The target is a rhodanese domain-containing protein from Enterococcus.

Target sequence: MRSMNVQDFQAIVGQKEVVILDIRDKGAFEEFHLPNAISMPTTSLPNRLHELDKETTYYVLSHSGRRSDIIAQFLNNEGFNAYHIIGGMKAFRQLAA

Starting nanobody, numbered sequentially along its chain: QVQLVESGGGLVQAGGSLRLSCAASGSILRIDYAGWYRQAPGKQREVVATSWSSTDIGYADSVKGRFTISRDNDKNTVDLQMNNLKPEDTADYYCRALIRRRGRPSKSYWGQGTQVTVSS

Here is the predicted structure of the unmutated complex.
Amino acid sequence: MRSMNVQDFQAIVGQKEVVILDIRDKGAFEEFHLPNAISMPTTSLPNRLHELDKETTYYVLSHSGRRSDIIAQFLNNEGFNAYHIIGGMKAFRQLAA
Amino acid sequence: QVQLVESGGGLVQAGGSLRLSCAASGSILRIDYAGWYRQAPGKQREVVATSWSSTDIGYADSVKGRFTISRDNDKNTVDLQMNNLKPEDTADYYCRALIRRRGRPSKSYWGQGTQVTVSS
């Protein structure tokens, strides 16, 4: 399984090689996003795969984590390297509170 | 084995409507992702409509307001209602789905395609 809990994710956020694929809508991304994050809403993602690199590991971040599992599976079926963040942005922000 | 079969394509005058249907057959637990794609002659395949859930739906800008994707999870079908068709919508249309099967990771499948021709 290609998944990561928010505690482990918090430990690596901000490192140069940690690239976040933020699948929340663009408005949520513009309000707040993590360092080294790419805005890739679920509605546009299937048509933007050419923008992604198959050598890069992506950490897929959604609001609550429900969709990031499916998105990570979709990306891995396309030959990318993707992990999903369990609990999403909501859980990550609660960890910091 | 899982198969996706498209139907509903054909010739229609500009301004007309068509409904495409994609039926998933075989032993499946659920459809995790469904999308309709199209490819016009000499062009790259593009996604026109996506459904990650009944409430997480997206459309290409060129079809917003004219096309509607819908699912029936009981029948394992994914439909594309195409209204106010334009000659630029002429293409081969393909269904794609990420399908969950019992005891296995989800896997992506493509249909064979159905041709839509919109005459001016």

All structures and changes in binding described here were computed, not measured.

The first mutant, Y33E, had much weaker predicted binding than its parent, the starting nanobody. In CDR1, Y33 had rested against the target's P46 and F74, whereas the mutant could not be placed reliably on the target. Glutamate probably suited these nonpolar rings poorly, since it removed an aromatic surface and brought a charge that is costly to bury.

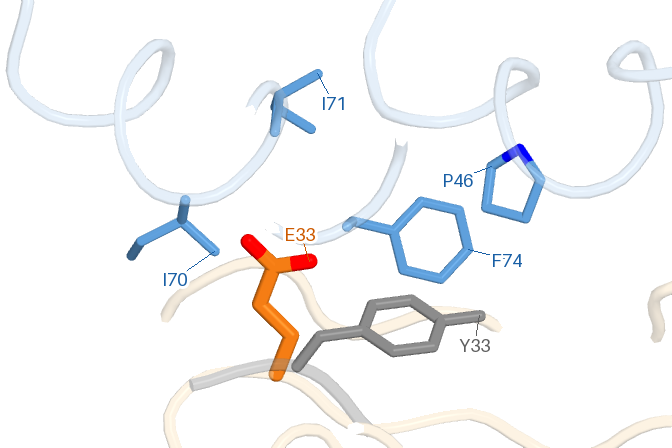
Y33E laid onto the parent's pose near target P46, I70, I71 and F74, with the old side chain gray, the new one orange and target residues blue. These views use one predicted model apiece and draw its polar contacts as dashes; a bond that most other predictions lack is treated as absent in the text.

Y33W/T50P/D56N/R96K was predicted to be severely damaging, and its binding mode was uncertain. Besides enlarging Y33 and putting a proline in CDR2, it altered the binder's salt bridges, from D56 to target R67 and from R96 to target E78. Asparagine lacks aspartate's charge and lysine has less reach than arginine, but no single swap could be blamed.

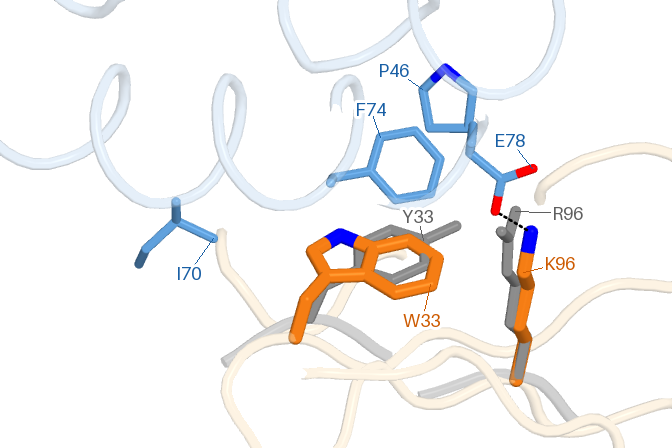
Y33W and R96K, shown with target P46, I70, F74 and E78.

With S106Y, predicted binding fell sharply. This CDR3 serine had hydrogen-bonded to the target's Q73 and, through the backbone, to N77. No dependable complex emerged with tyrosine. Although it also carries a hydroxyl, its ring holds that group much farther out and may have been too bulky here.

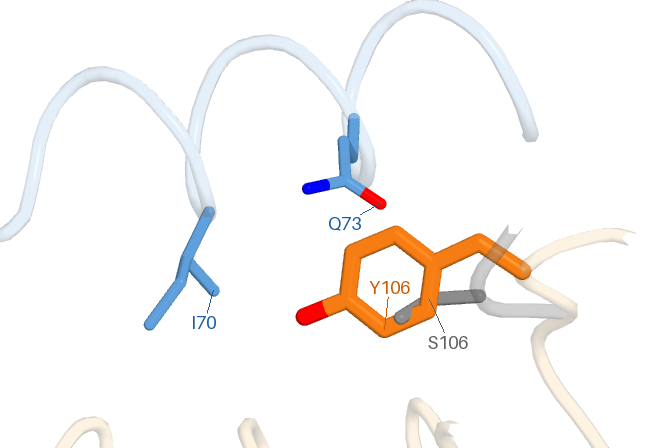
S106Y overlaid on the parent's pose, beside target I70 and Q73.

Predicted binding was also far weaker for D32L/T55S/L98W/S106P. In the parent, D32 lay against target I70, T55 had no lasting contact, and L98 nestled among target Q73, F74 and N77. Tryptophan could have crowded that site, and proline at 106 removed both a hydroxyl and a backbone NH. With no clear pose and several swaps at once, the cause stayed open.

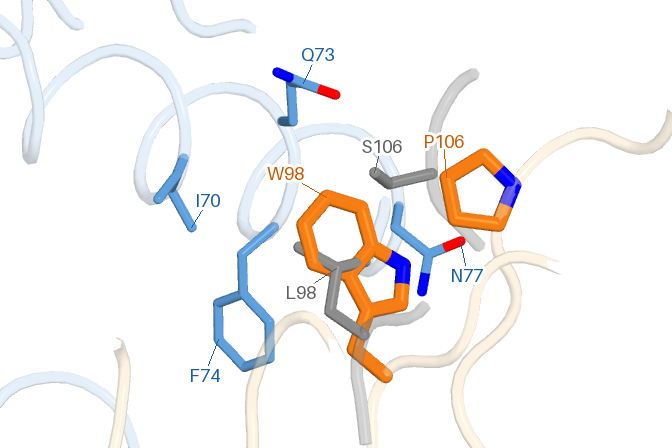
L98W and S106P, with target I70, Q73, F74 and N77.

G58L proved highly damaging in the prediction. The CDR2 glycine had only grazed the target's T43, and the mutant found no well-defined position. So faint a contact did not explain the loss, but glycine fits spaces and backbone shapes that other residues cannot, and leucine may have been too large.

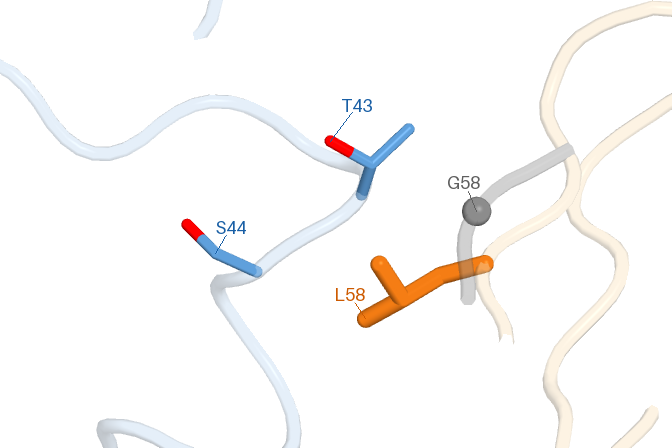
G58L next to target T43 and S44.

The mutant G58L/R96H/L98W/S108H was predicted to bind far more weakly, with no trustworthy pose. In CDR3 it replaced the binder's salt-bridging R96, enlarged L98 and changed S108, which had lain against target N77. Because G58L had been so damaging alone, the result said little about the other swaps.

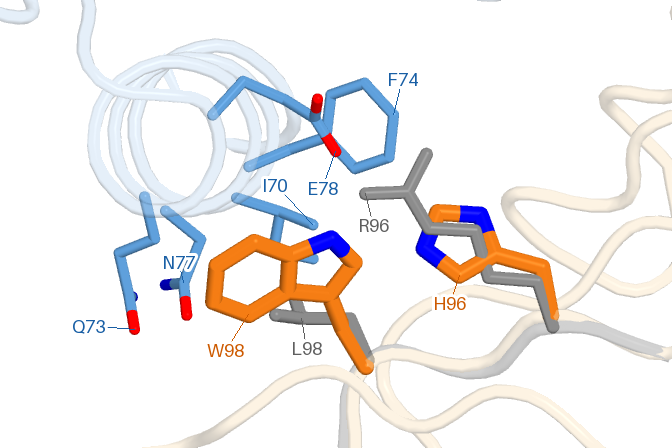
L98W and R96H superimposed on the parent's pose, with target I70, Q73, F74, N77 and E78.

D56E/G58R/S106A/S108V likewise weakened predicted binding greatly and left the complex ill-defined. The binder's D56 had engaged target T42 and R67, and glutamate kept its charge but lengthened its reach. Alanine removed the hydroxyl at 106, and valine added branching at 108. A large residue again replaced G58, a plausible culprit, though not one this mutant could single out.

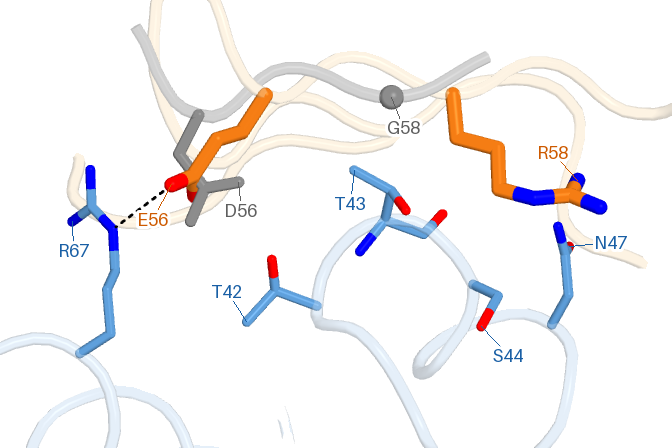
D56E and G58R, shown with target T42, T43, S44, N47 and R67.

K107R was predicted to be tolerated, with binding about the same, and the parent was retained. Lysine and arginine at this CDR3 position both just brushed the target's N77, as one might expect of a charge-preserving swap at the edge of an interface.

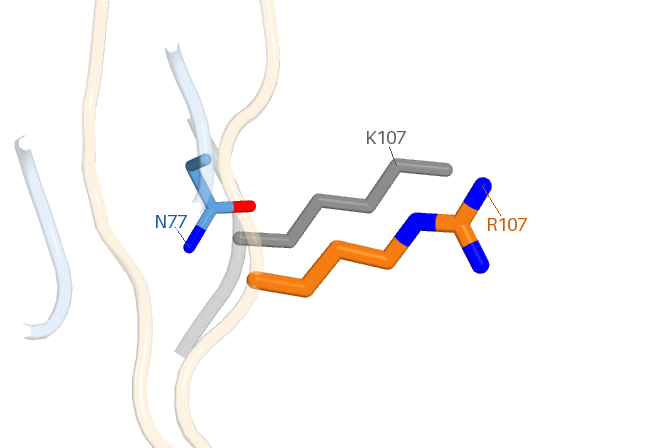
K107R beside target N77.

D32L on its own gave stronger predicted binding and became the new parent. The CDR1 aspartate had pressed against target I70, while leucine made only light contact with I70 and Q73. Tighter packing was therefore not the explanation. More likely, it helped to remove a charge from beside a hydrophobic side chain. The heavy predicted loss in the earlier mutant containing D32L had concealed a useful swap.

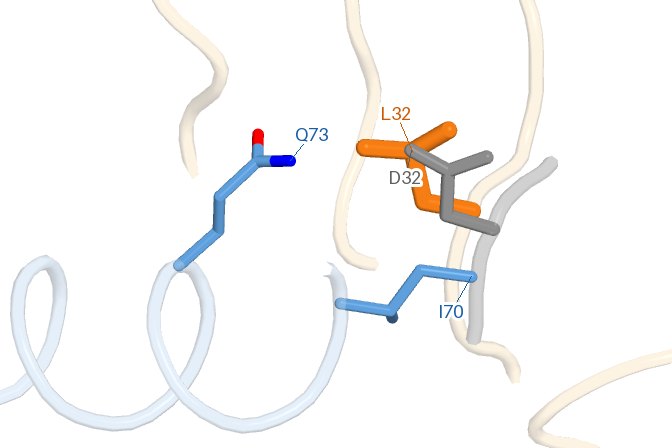
D32L with target I70 and Q73.

On this new parent, T50E/W52V/K107H/S108K was predicted to be very damaging, and no convincing complex formed. W52 in CDR2 had spread across target T42, L45, P46, I70, I71 and F74 and hydrogen-bonded to the T42 backbone. Valine could supply neither that surface nor a side-chain hydrogen bond. It was an obvious suspect, but the binder's new charges at 50, near target P46, and at 108 may also have contributed.

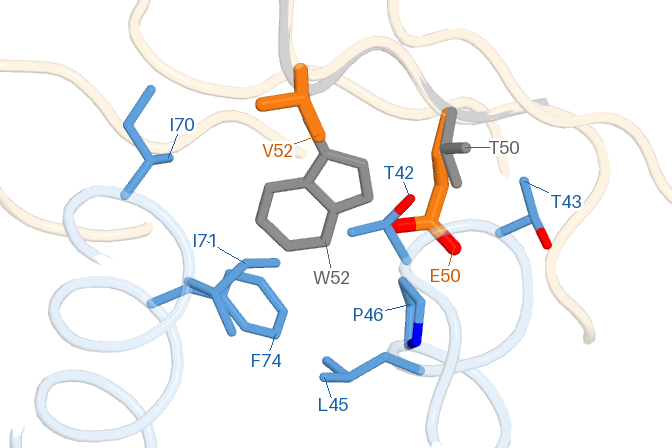
W52V and T50E laid onto the parent's pose, with target T42, T43, L45, P46, I70, I71 and F74.

Predicted binding dropped steeply with L98K. The binder's leucine had fitted against target Q73, F74 and N77, and with lysine the pose became unreliable. Trading a compact, branched hydrocarbon for a flexible, charged chain probably spoiled the packing beside the F74 ring.

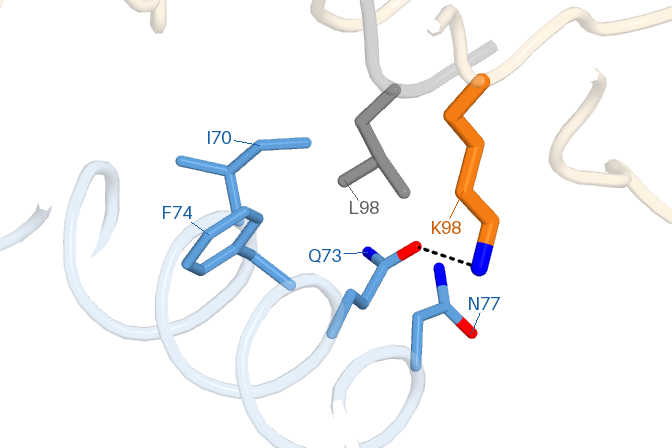
L98K among target I70, Q73, F74 and N77.

S106L was predicted to weaken binding, though less drastically than S106Y had. Leucine replaced the serine's hydrogen bond to target Q73 with simple packing. A backbone hydrogen bond to target N77, absent at this position in the parent, appeared, and the binder's R100 picked up a hydrogen bond to Q73. These evidently did not compensate, suggesting that a small polar side chain suited position 106.

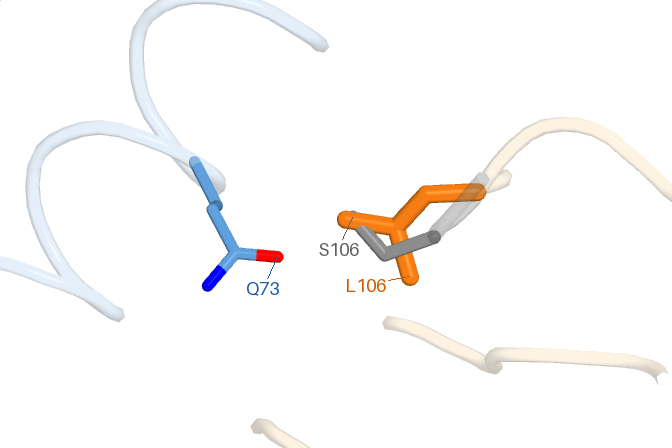
S106L alongside target Q73.

For T50S/D56Q/L98H/S106Q, predicted binding was far weaker. The binder's S50 made firmer contact with target P46, but Q56 lost the salt bridge to target R67 while keeping the hydrogen bond to T42. H98 no longer lay against target Q73, and Q106 touched that residue without hydrogen-bonding to it. Elsewhere, the binder's W52 lost contact with target L45, and S108 lost its backbone hydrogen bond to target N77. The damage may have been cumulative.

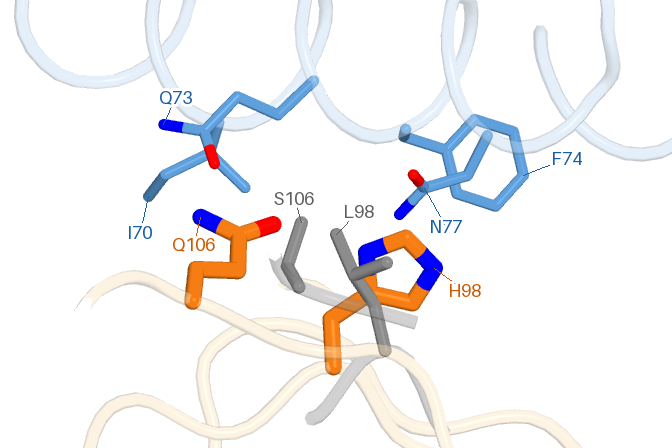
L98H and S106Q, with target I70, Q73, F74 and N77.

Y33W/D56N/R96F/S108T carried a heavy predicted penalty, and its placement could not be established. It enlarged the binder's ring beside target F74, added a methyl group near target N77, and removed the charges that had paired with target R67 and E78. Losing those salt bridges was a reasonable explanation, although their effect could not be separated from the rest.

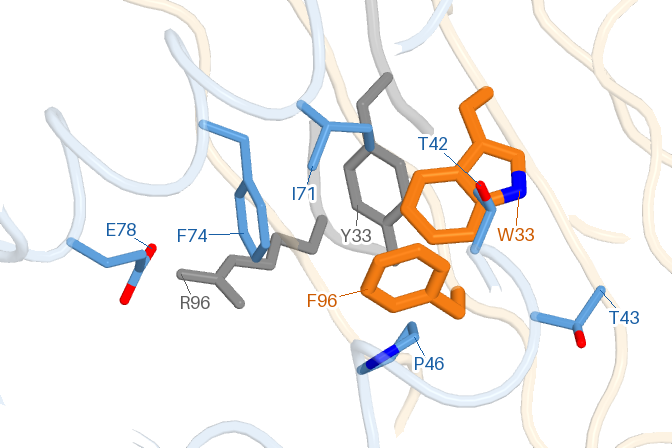
Y33W and R96F, shown with target T42, T43, P46, I71, F74 and E78.

L32F made predicted binding much weaker. The binder's leucine had lightly touched target I70 and Q73, whereas phenylalanine kept no consistent contact. Hydrophobicity alone was thus not enough at position 32, and a large, rigid ring perhaps fitted the space less well than leucine.

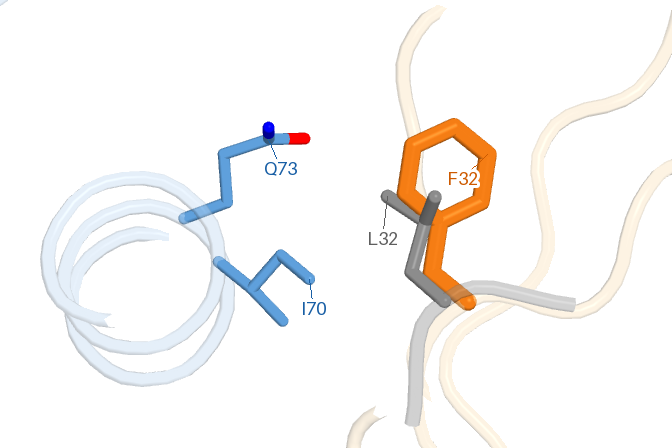
L32F near target I70 and Q73.

S108L was predicted to be advantageous and was carried forward. The CDR3 serine had contacted only target N77. Leucine preserved that contact and its backbone hydrogen bond while also reaching target F74 and E78. The gain plausibly came from covering more of this helical surface, especially the F74 ring. A backbone hydrogen bond needs no particular side-chain group, so it could survive the swap.

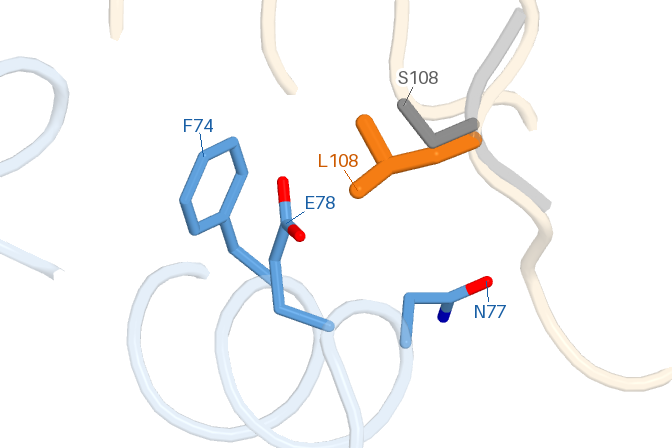
S108L with target F74, N77 and E78.

With I57L/Y59Q/R100K/K107R, predicted binding was stronger again, and this mutant became the parent. In CDR2, a faint contact with target T43 disappeared at position 57 and appeared at 59. In CDR3, K100 lost the arginine's slight contact with target Q73, and R107 still skimmed target N77. These small changes did not explain the gain. K107R alone had been neutral on an earlier parent, and no swap could be given the credit.

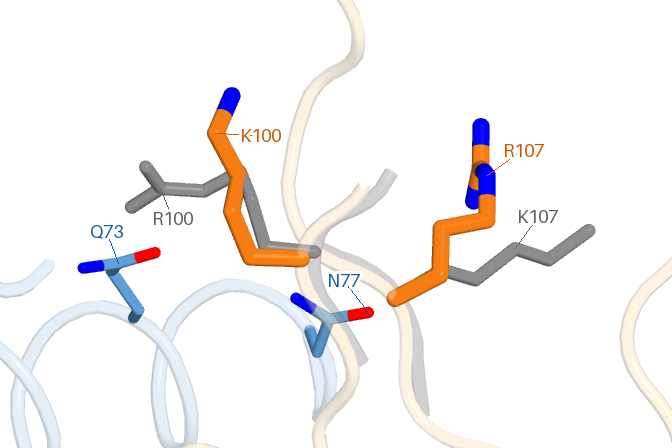
K107R and R100K beside target Q73 and N77.

R96I was predicted to be damaging, so the parent stayed. The binder's salt bridge to target E78 disappeared, isoleucine settled against target P46, and the nanobody shifted. Its Y33 moved from target F74 to T42, and framework V47 lost its contact with target P46 and its backbone hydrogen bond to N47. New hydrogen bonds, from binder Y37 to the target's T43 backbone and from binder R45 to target N47, did not make up the difference. The salt bridge may therefore have helped to orient the whole nanobody.

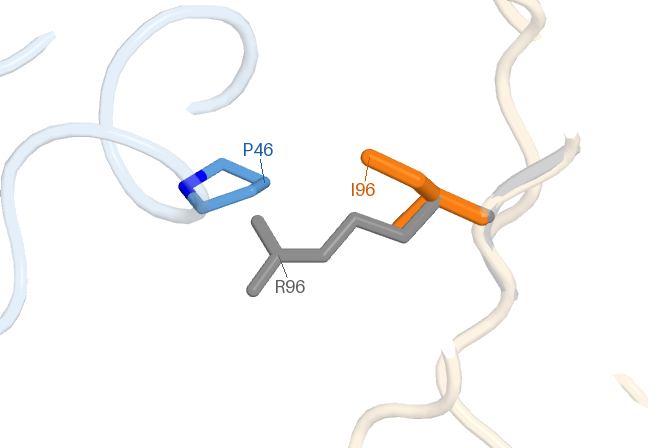
R96I near target P46, with the parent laid onto the mutant's pose.

The best design overall carried D32L/I57L/Y59Q/R100K/K107R/S108L. Its predicted binding was far stronger than that of the starting nanobody, and its interface was modelled with confidence.

Final sequence: QVQLVESGGGLVQAGGSLRLSCAASGSILRILYAGWYRQAPGKQREVVATSWSSTDLGQADSVKGRFTISRDNDKNTVDLQMNNLKPEDTADYYCRALIKRRGRPSRLYWGQGTQVTVSS

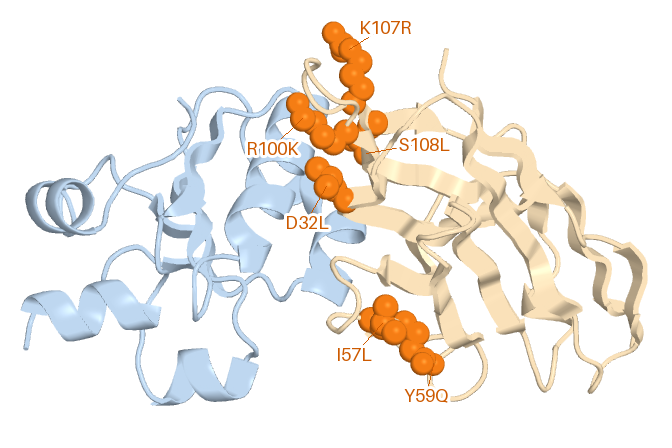
The whole final complex, with the target pale blue, the binder pale orange and side chains that differ from the start as orange spheres.

For this target, the predictions favored nonpolar coverage of the helical surface around P46, I70, I71 and F74. The binder provided it with aromatic Y33 and W52 and with leucines at 32, 98 and 108, while V47 and T50 also lay against target P46. Polar contacts complemented that packing: an acidic D56 for target R67 and T42, a basic R96 for target E78, a small, hydroxyl-bearing S106 for target Q73, and backbone hydrogen bonds to target N47 and N77. The case for W52 and D56 rested on their contacts and on combined swaps, since neither was changed alone.

The predictions argued against glutamate at binder position 33, lysine at 98, an aromatic ring at 32, bulk at 58 or 106, and giving up the salt bridge at 96. Position 107 accepted either lysine or arginine. Overall, they favored keeping the aromatic core and charge pairs intact and placing leucine-sized hydrophobic side chains beside the target's I70 and F74.